# A Nanobody Interface with a Bacterial Archease Domain

The target was a bacterial archease domain-containing protein, of which the sequence shown may be a single domain. The site joined its N-terminal segment to a helical stretch and a later loop, presenting hydrophobic side chains, acidic groups and exposed backbone.

Target sequence: MINENNYFDHDADIGIIGYGKSLEDSFEEAAEATFALMGDLSKVTPKESVSFEFEESDVELAFITWLNLLIAKAQANYLILASFKIKRMNNHWYGEGQGEPWRDEIERGIDVKGATLTMLSVKQTNGQWRSQCVVDV

Starting nanobody (VHH) binder: QLQLVESGGGLVQAGGSLRLSCTASGSTLFMGWFRQGPGKEREFVARIWSGGGSTYYADSVKGRFTISRDNAKNTLYLQMNSLKSEDTAVYYCAAARFAGGHLHFVWGKGTRVTVSS

Here is the predicted structure of the unmutated complex.
Amino acid sequence: MINENNYFDHDADIGIIGYGKSLEDSFEEAAEATFALMGDLSKVTPKESVSFEFEESDVELAFITWLNLLIAKAQANYLILASFKIKRMNNHWYGEGQGEPWRDEIERGIDVKGATLTMLSVKQTNGQWRSQCVVDV
Amino acid sequence: QLQLVESGGGLVQAGGSLRLSCTASGSTLFMGWFRQGPGKEREFVARIWSGGGSTYYADSVKGRFTISRDNAKNTLYLQMNSLKSEDTAVYYCAAARFAGGHLHFVWGKGTRVTVSS
Repeated sequence: MINENNYFDHDADIGIIGYGKSLEDSFEEAAEATFALMGDLSKVTPKESVSFEFEESDVELAFITWLNLLIAKAQANYLILASFKIKRMNNHWYGEGQGEPWRDEIERGIDVKGATLTMLSVKQTNGQWRSQCVVDV
Repeated sequence: QLQLVESGGGLVQAGGSLRLSCTASGSTLFMGWFRQGPGKEREFVARIWSGGGSTYYADSVKGRFTISRDNAKNTLYLQMNSLKSEDTAVYYCAAARFAGGHLHFVWGKGTRVTVSS
């Protein structure tokens, strides 16, 4: 469950952090933290999905690609996503986000324009993965 | 029940000043002000982080507006100086807070600011 520890202050923008026991779990929590800025995810019923694949050997760049593909596809389809799954197989990544079309009952937060390379880090410490970056708002 | 209550709006001549306030209950991750002018989309004005007090301003208000917070009273302020006709808008207080493992944005009902030339 996300909380204030999934966010940090960065000037005009906002930092997001995903934690997890696996690399994939940390990416998924970071996606949740990112989309929670844009709308009240507690009111979202996952009915539709977006999916994608990409090749990337650099885990930090894969993290950025993951977030930016989710943001771009959600915006292109007028969706708010609330459930996230990603799998890594070697350097091949399969990502999915689930949510629904925007509706008036889902209160909007702030727009996230994209994930940036600022303060980008993907590391494992003491059995926990931490994936973070600054998102442009 | 409403948790954010704005006050301080009104009619003011260009070049004048107003101070908006917003009372909130409970803890927040950050608070901010947004505004919506006639026929326009709601736009960001200023934000303040609850923990460290860091602030950020939209370019259109930098140097003229100051956001601040009294943590003991859970009250957010927006000091608006050197007001221009383009600042005419309904100003909304907003807060981001956690409940039940979800981030919730809470919006006030808004307070109207009208700047006459």

Residues are numbered sequentially along each chain, without an antibody numbering scheme. All structures and outcomes were computed rather than measured, with each effect resting on a score for the predicted interface. In each round, a variant was made from the best design so far, called the reference, and compared with it.

## Round 1: W49I and F98M

Together, W49I and F98M were predicted to be deleterious. The binder's Trp49 had rested against target Phe8, Asp9 and Ile14, and its Phe98 against target Ile2, Asn3, Glu4 and Tyr7. The variant could not be placed reliably. Loss of aromatic surface was a plausible cause, though the pair did not reveal each mutation's share.

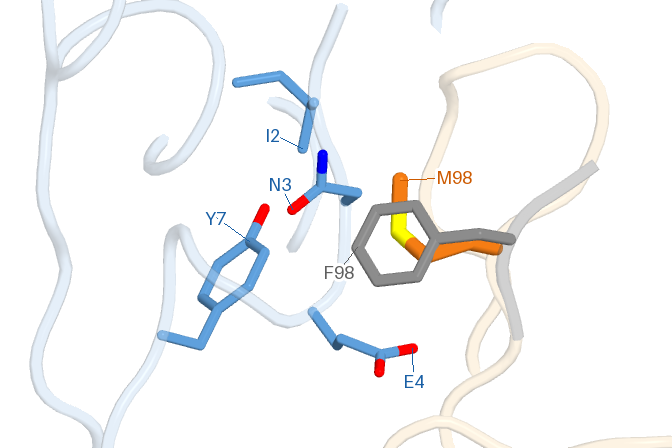
F98M beside target Ile2, Asn3, Glu4 and Tyr7, with the old side chain in gray, the new one in orange and target residues in blue. Throughout, dashed lines are the polar contacts of just the one model drawn; the text follows the consensus of the predictions, so the two can differ.

## Round 2: W49I

W49I alone was also inferior by the score. Again no dependable pose emerged. The small, branched isoleucine probably could not replace the broad indole spanning target Phe8, Asp9 and Ile14.

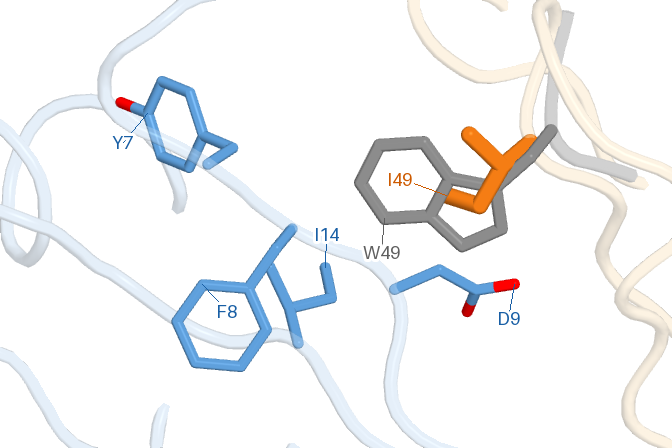
W49I with target Tyr7, Phe8, Asp9 and Ile14.

## Round 3: F30L and F98Y

The combination of F30L and F98Y was computed to be unfavorable. One mutation removed the ring touching target Ile14, while the other added a hydroxyl to the ring lying on the target's N-terminal segment. With the variant's placement uncertain, neither could be singled out. The starting design remained the reference.

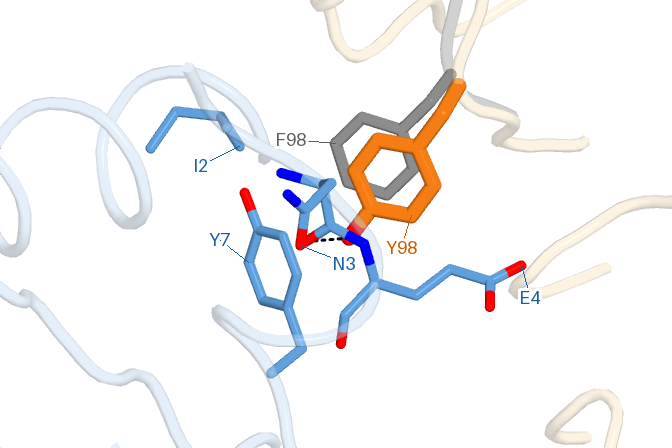
F98Y near target Ile2, Asn3, Glu4 and Tyr7.

## Round 4: F105W

F105W was predicted to boost binding, and the variant became the reference. Binder Phe105 had contacted target Leu37, Gly109 and Ile110. Tryptophan kept the packing against Gly109 and Ile110 and formed a hydrogen bond to the Leu37 backbone. An indole offers an NH donor that a phenyl ring lacks, which likely suited this mixture of nonpolar surface and accessible carbonyls.

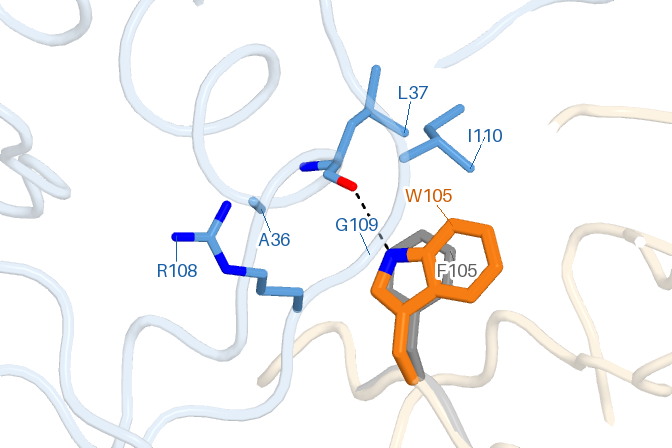
F105W among target Ala36, Leu37, Arg108, Gly109 and Ile110.

## Round 5: G53R

The mutation G53R was predicted to be neutral and was not adopted in this round. Neither glycine nor arginine made a persistent contact with the target, so the added charge apparently had no steady partner.

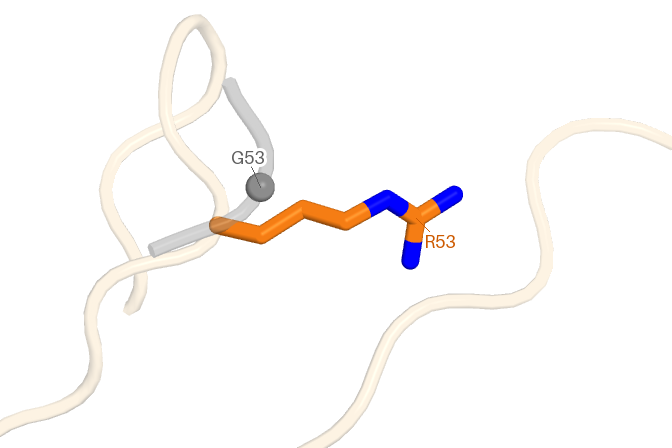
G53R, with no target residue close enough to be drawn.

## Round 6: L103W

L103W was predicted to be severely damaging. Binder Leu103 had sat against the target's helical Ala36 and Leu37, whereas the tryptophan variant had no trustworthy pose. The indole may have been too bulky for this space.

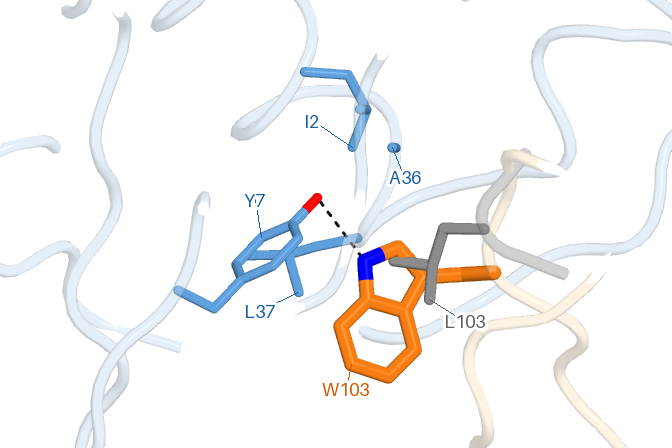
L103W with target Ile2, Tyr7, Ala36 and Leu37.

## Round 7: F30E

With F30E, the design was far inferior by the score. Binder Phe30 had made a hydrophobic contact with target Ile14. The variant's own contacts could not be established, but a carboxylate there would be expected to lose hydration with little compensation.

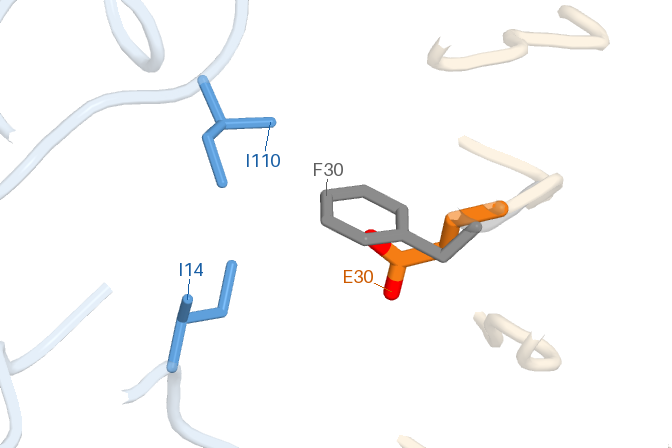
F30E laid onto the earlier design's pose, beside target Ile14 and Ile110.

## Round 8: L103I

L103I was predicted to diminish binding. Isoleucine retained target Ala36 but exchanged Leu37 for Ile2 and Tyr7, and binder Phe34 lost its contact with target Ile110. Because leucine and isoleucine are isomers, the result pointed to shape: branching nearer the backbone appeared to redirect the packing.

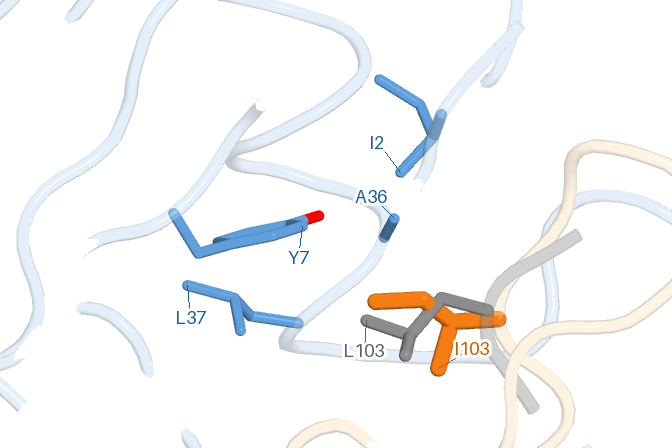
L103I among target Ile2, Tyr7, Ala36 and Leu37.

## Round 9: Y56W

Y56W was computed to be unfavorable. In the reference, binder Tyr56 lay against target Asp9, Asp11 and Ala12 and hydrogen-bonded to Asp9. Tryptophan kept only the packing against Asp11 and Ala12, suggesting that its ring NH could not stand in for the phenolic hydroxyl.

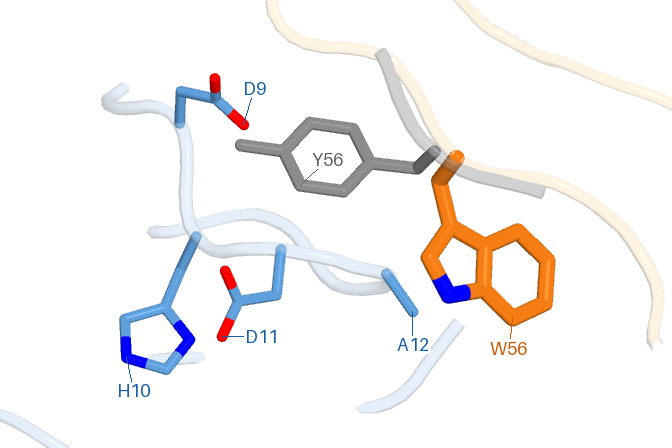
Y56W beside target Asp9, His10, Asp11 and Ala12.

## Round 10: L29N and L103V

The variant carrying L29N and L103V was inferior by the score. Binder Leu29 had touched target Tyr7, but the polar asparagine found no lasting partner. Binder Val103 contacted target Tyr7 and Ala36 and, like isoleucine, missed Leu37.

Elsewhere, binder Phe30 shifted from target Ile14 to Ile110, while binder Trp49 and Phe98 lost target Phe8 and Ile2, respectively. Either mutation could have caused this rearrangement.

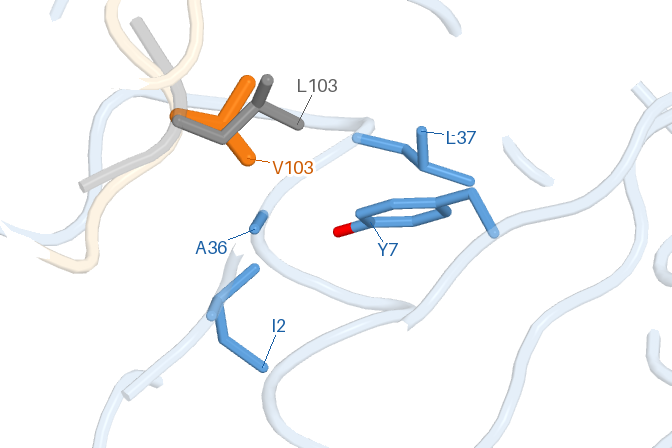
L103V with target Ile2, Tyr7, Ala36 and Leu37.

## Round 11: F98V and W105R

F98V with W105R was predicted to be strongly deleterious. The pair removed both the ring on the target's N-terminal segment and the indole that engaged target Leu37, Gly109 and Ile110. No reliable arrangement was found, plausibly because a short valine and a flexible, charged arginine were poor substitutes for flat aromatic surfaces.

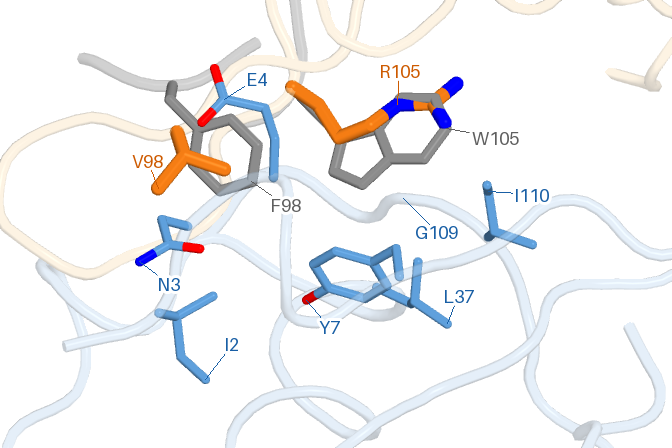
W105R and F98V with target Ile2, Asn3, Glu4, Tyr7, Leu37, Gly109 and Ile110.

## Round 12: F30D

F30D was computed to be highly unfavorable. As with glutamate, the complex could not be modelled with confidence. The agreement between the acids supported the inference that the surface around target Ile14 accommodated a hydrophobic ring much better than a negative charge.

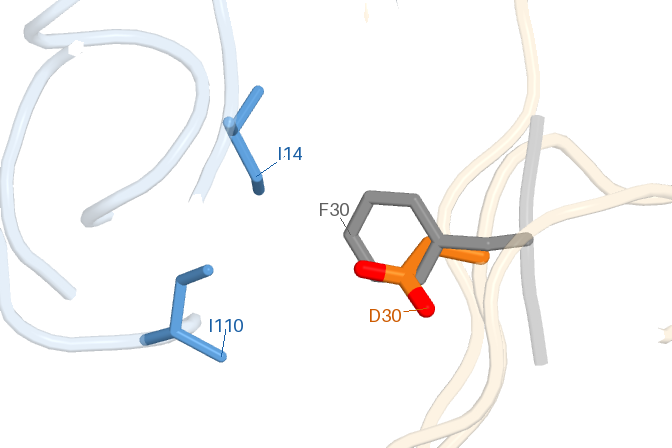
F30D near target Ile14 and Ile110.

## Round 13: G51S

G51S was predicted to be beneficial and joined F105W in the reference. Neither glycine nor serine consistently touched the target, so the contacts did not explain the gain. Serine might have restrained the binder's glycine-rich loop between Trp49 and Tyr56, but this remained conjecture.

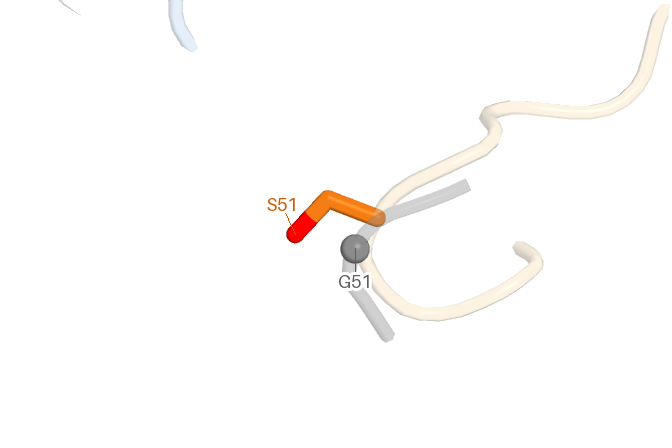
G51S, with no target residue near enough to be shown.

## Round 14: F98Y and G101Y

Combining F98Y and G101Y was predicted to diminish binding sharply. Binder Tyr98 kept target Asn3 and Glu4 but lost Ile2 and Tyr7. Binder Tyr101 preserved glycine's backbone-to-backbone hydrogen bond with target Ile2 and added contact with Met1, while binder His104 stopped packing against target Asp40. The losses seemingly outweighed the new contact, although neither mutation was tested alone.

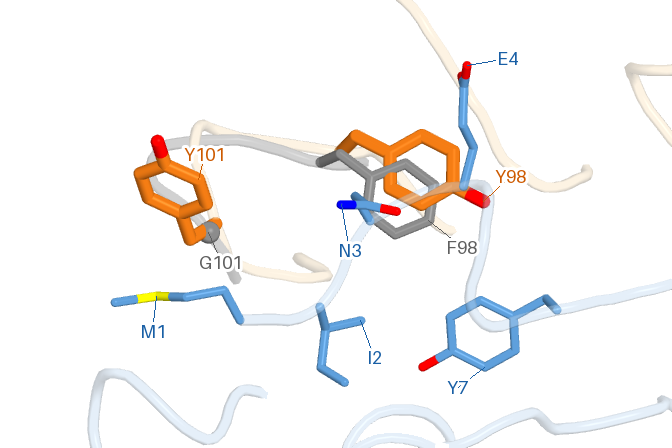
F98Y and G101Y beside target Met1, Ile2, Asn3, Glu4 and Tyr7.

## Round 15: F98I and W105Y

F98I and W105Y gave a design far inferior by the score. Binder Ile98 reached only target Asn3 and Glu4, again forfeiting Ile2 and Tyr7. In the current reference, binder Trp105 hydrogen-bonded to the target's Ala36 backbone and touched Leu37, Gly39, Arg108, Gly109 and Ile110. Tyrosine bonded to the Leu37 backbone instead and lost Gly39 and Arg108.

Binder Leu103 also traded target Leu37 for Tyr7. Reduced coverage at either mutated position, or both, could have accounted for the decline.

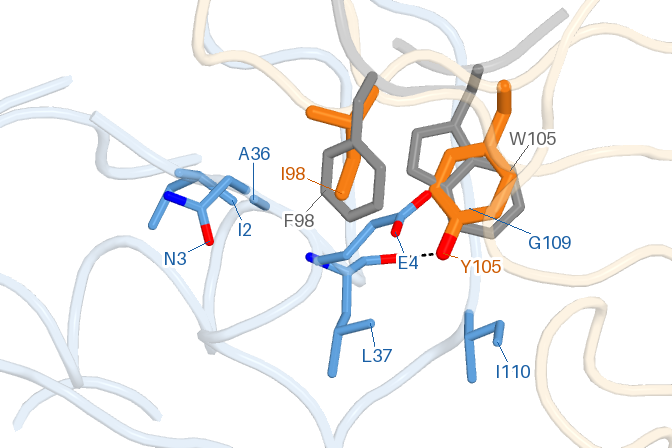
W105Y and F98I with target Ile2, Asn3, Glu4, Ala36, Leu37, Gly109 and Ile110.

## Round 16: R97Y and H104Q

The pair R97Y and H104Q was predicted to be very damaging. Binder His104 had both hydrogen-bonded to and rested against target Asp40, whereas glutamine only grazed Asp40 and Ser42. Binder position 97 had no sustained target contact before or after. Loss of the histidine interaction was the more visible explanation, but an indirect effect of R97Y could not be excluded.

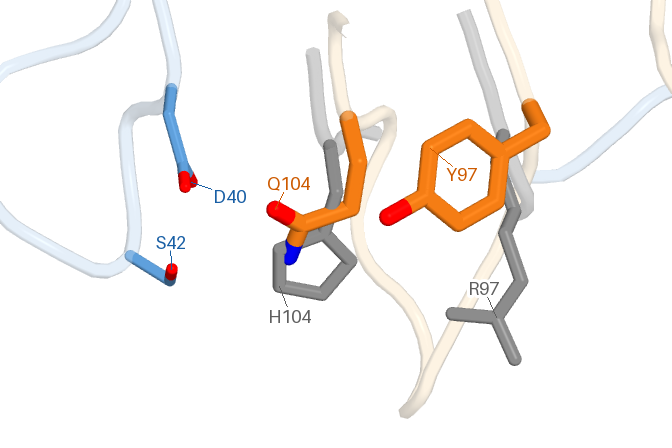
H104Q and R97Y with target Asp40 and Ser42.

## Round 17: L29F and G53R

L29F with G53R was predicted to be advantageous, and both entered the reference. Binder Phe29 met target Tyr7 as leucine had, now pairing aromatic side chains, and binder Arg53 brushed target Asp9. Binder Trp107 gained packing against target Arg108. Meanwhile, binder Ser54 lost its hydrogen bond to target Asp9, and binder Leu103 lost target Leu37.

The earlier neutrality of G53R suggested a role for L29F, but that comparison preceded G51S, so the credit remained with the pair.

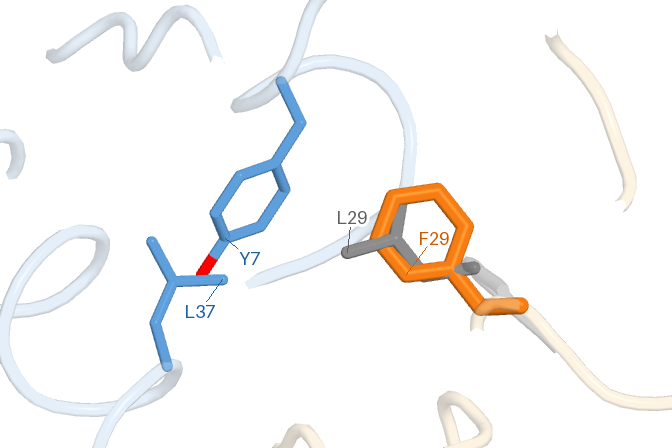
L29F near target Tyr7 and Leu37.

## The resulting design

The best design of the series carried L29F, G51S, G53R and F105W and was far superior to the start by the score. Its interface was predicted with moderate confidence.

Final sequence: QLQLVESGGGLVQAGGSLRLSCTASGSTFFMGWFRQGPGKEREFVARIWSSGRSTYYADSVKGRFTISRDNAKNTLYLQMNSLKSEDTAVYYCAAARFAGGHLHWVWGKGTRVTVSS

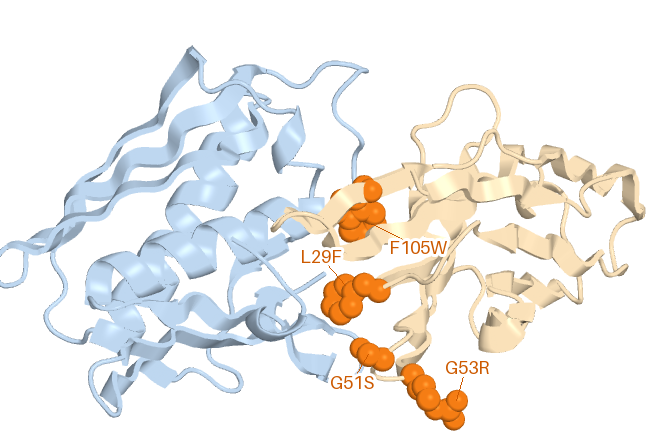
The whole final complex, with the target in pale blue, the binder in pale orange and the side chains that differ from the start as orange spheres.

## What the target asks of a binder

The predictions favored aromatic side chains across the site. On the binder, these were Trp49 against target Asp9 and Ile14, Phe98 against the target's N-terminal segment, and Trp105 bridging the target's Ala36–Leu37 and Glu107–Ile110 stretches. Every variant lacking Phe98 fared worse, although each also carried another mutation.

Hydrogen bonds complemented the modelled packing. Binder Arg47, Ser54, Gly101, Trp105 and Trp107 engaged the target's backbone, and binder His104 paired with target Asp40. Tyrosine was preferred to tryptophan at binder position 56, and leucine to isoleucine or tryptophan at 103. The latter preference probably reflected overall fit, since the final Leu103 no longer touched target Leu37. Binder Ser51 was favored without direct contact, and Phe29 and Arg53 were favored together.

The predictions argued most clearly against acidic residues at binder position 30 and a bulky ring at 103. They also disfavored isoleucine at 49 and, on the evidence of paired mutations, the replacement of Phe98, His104 or Trp105.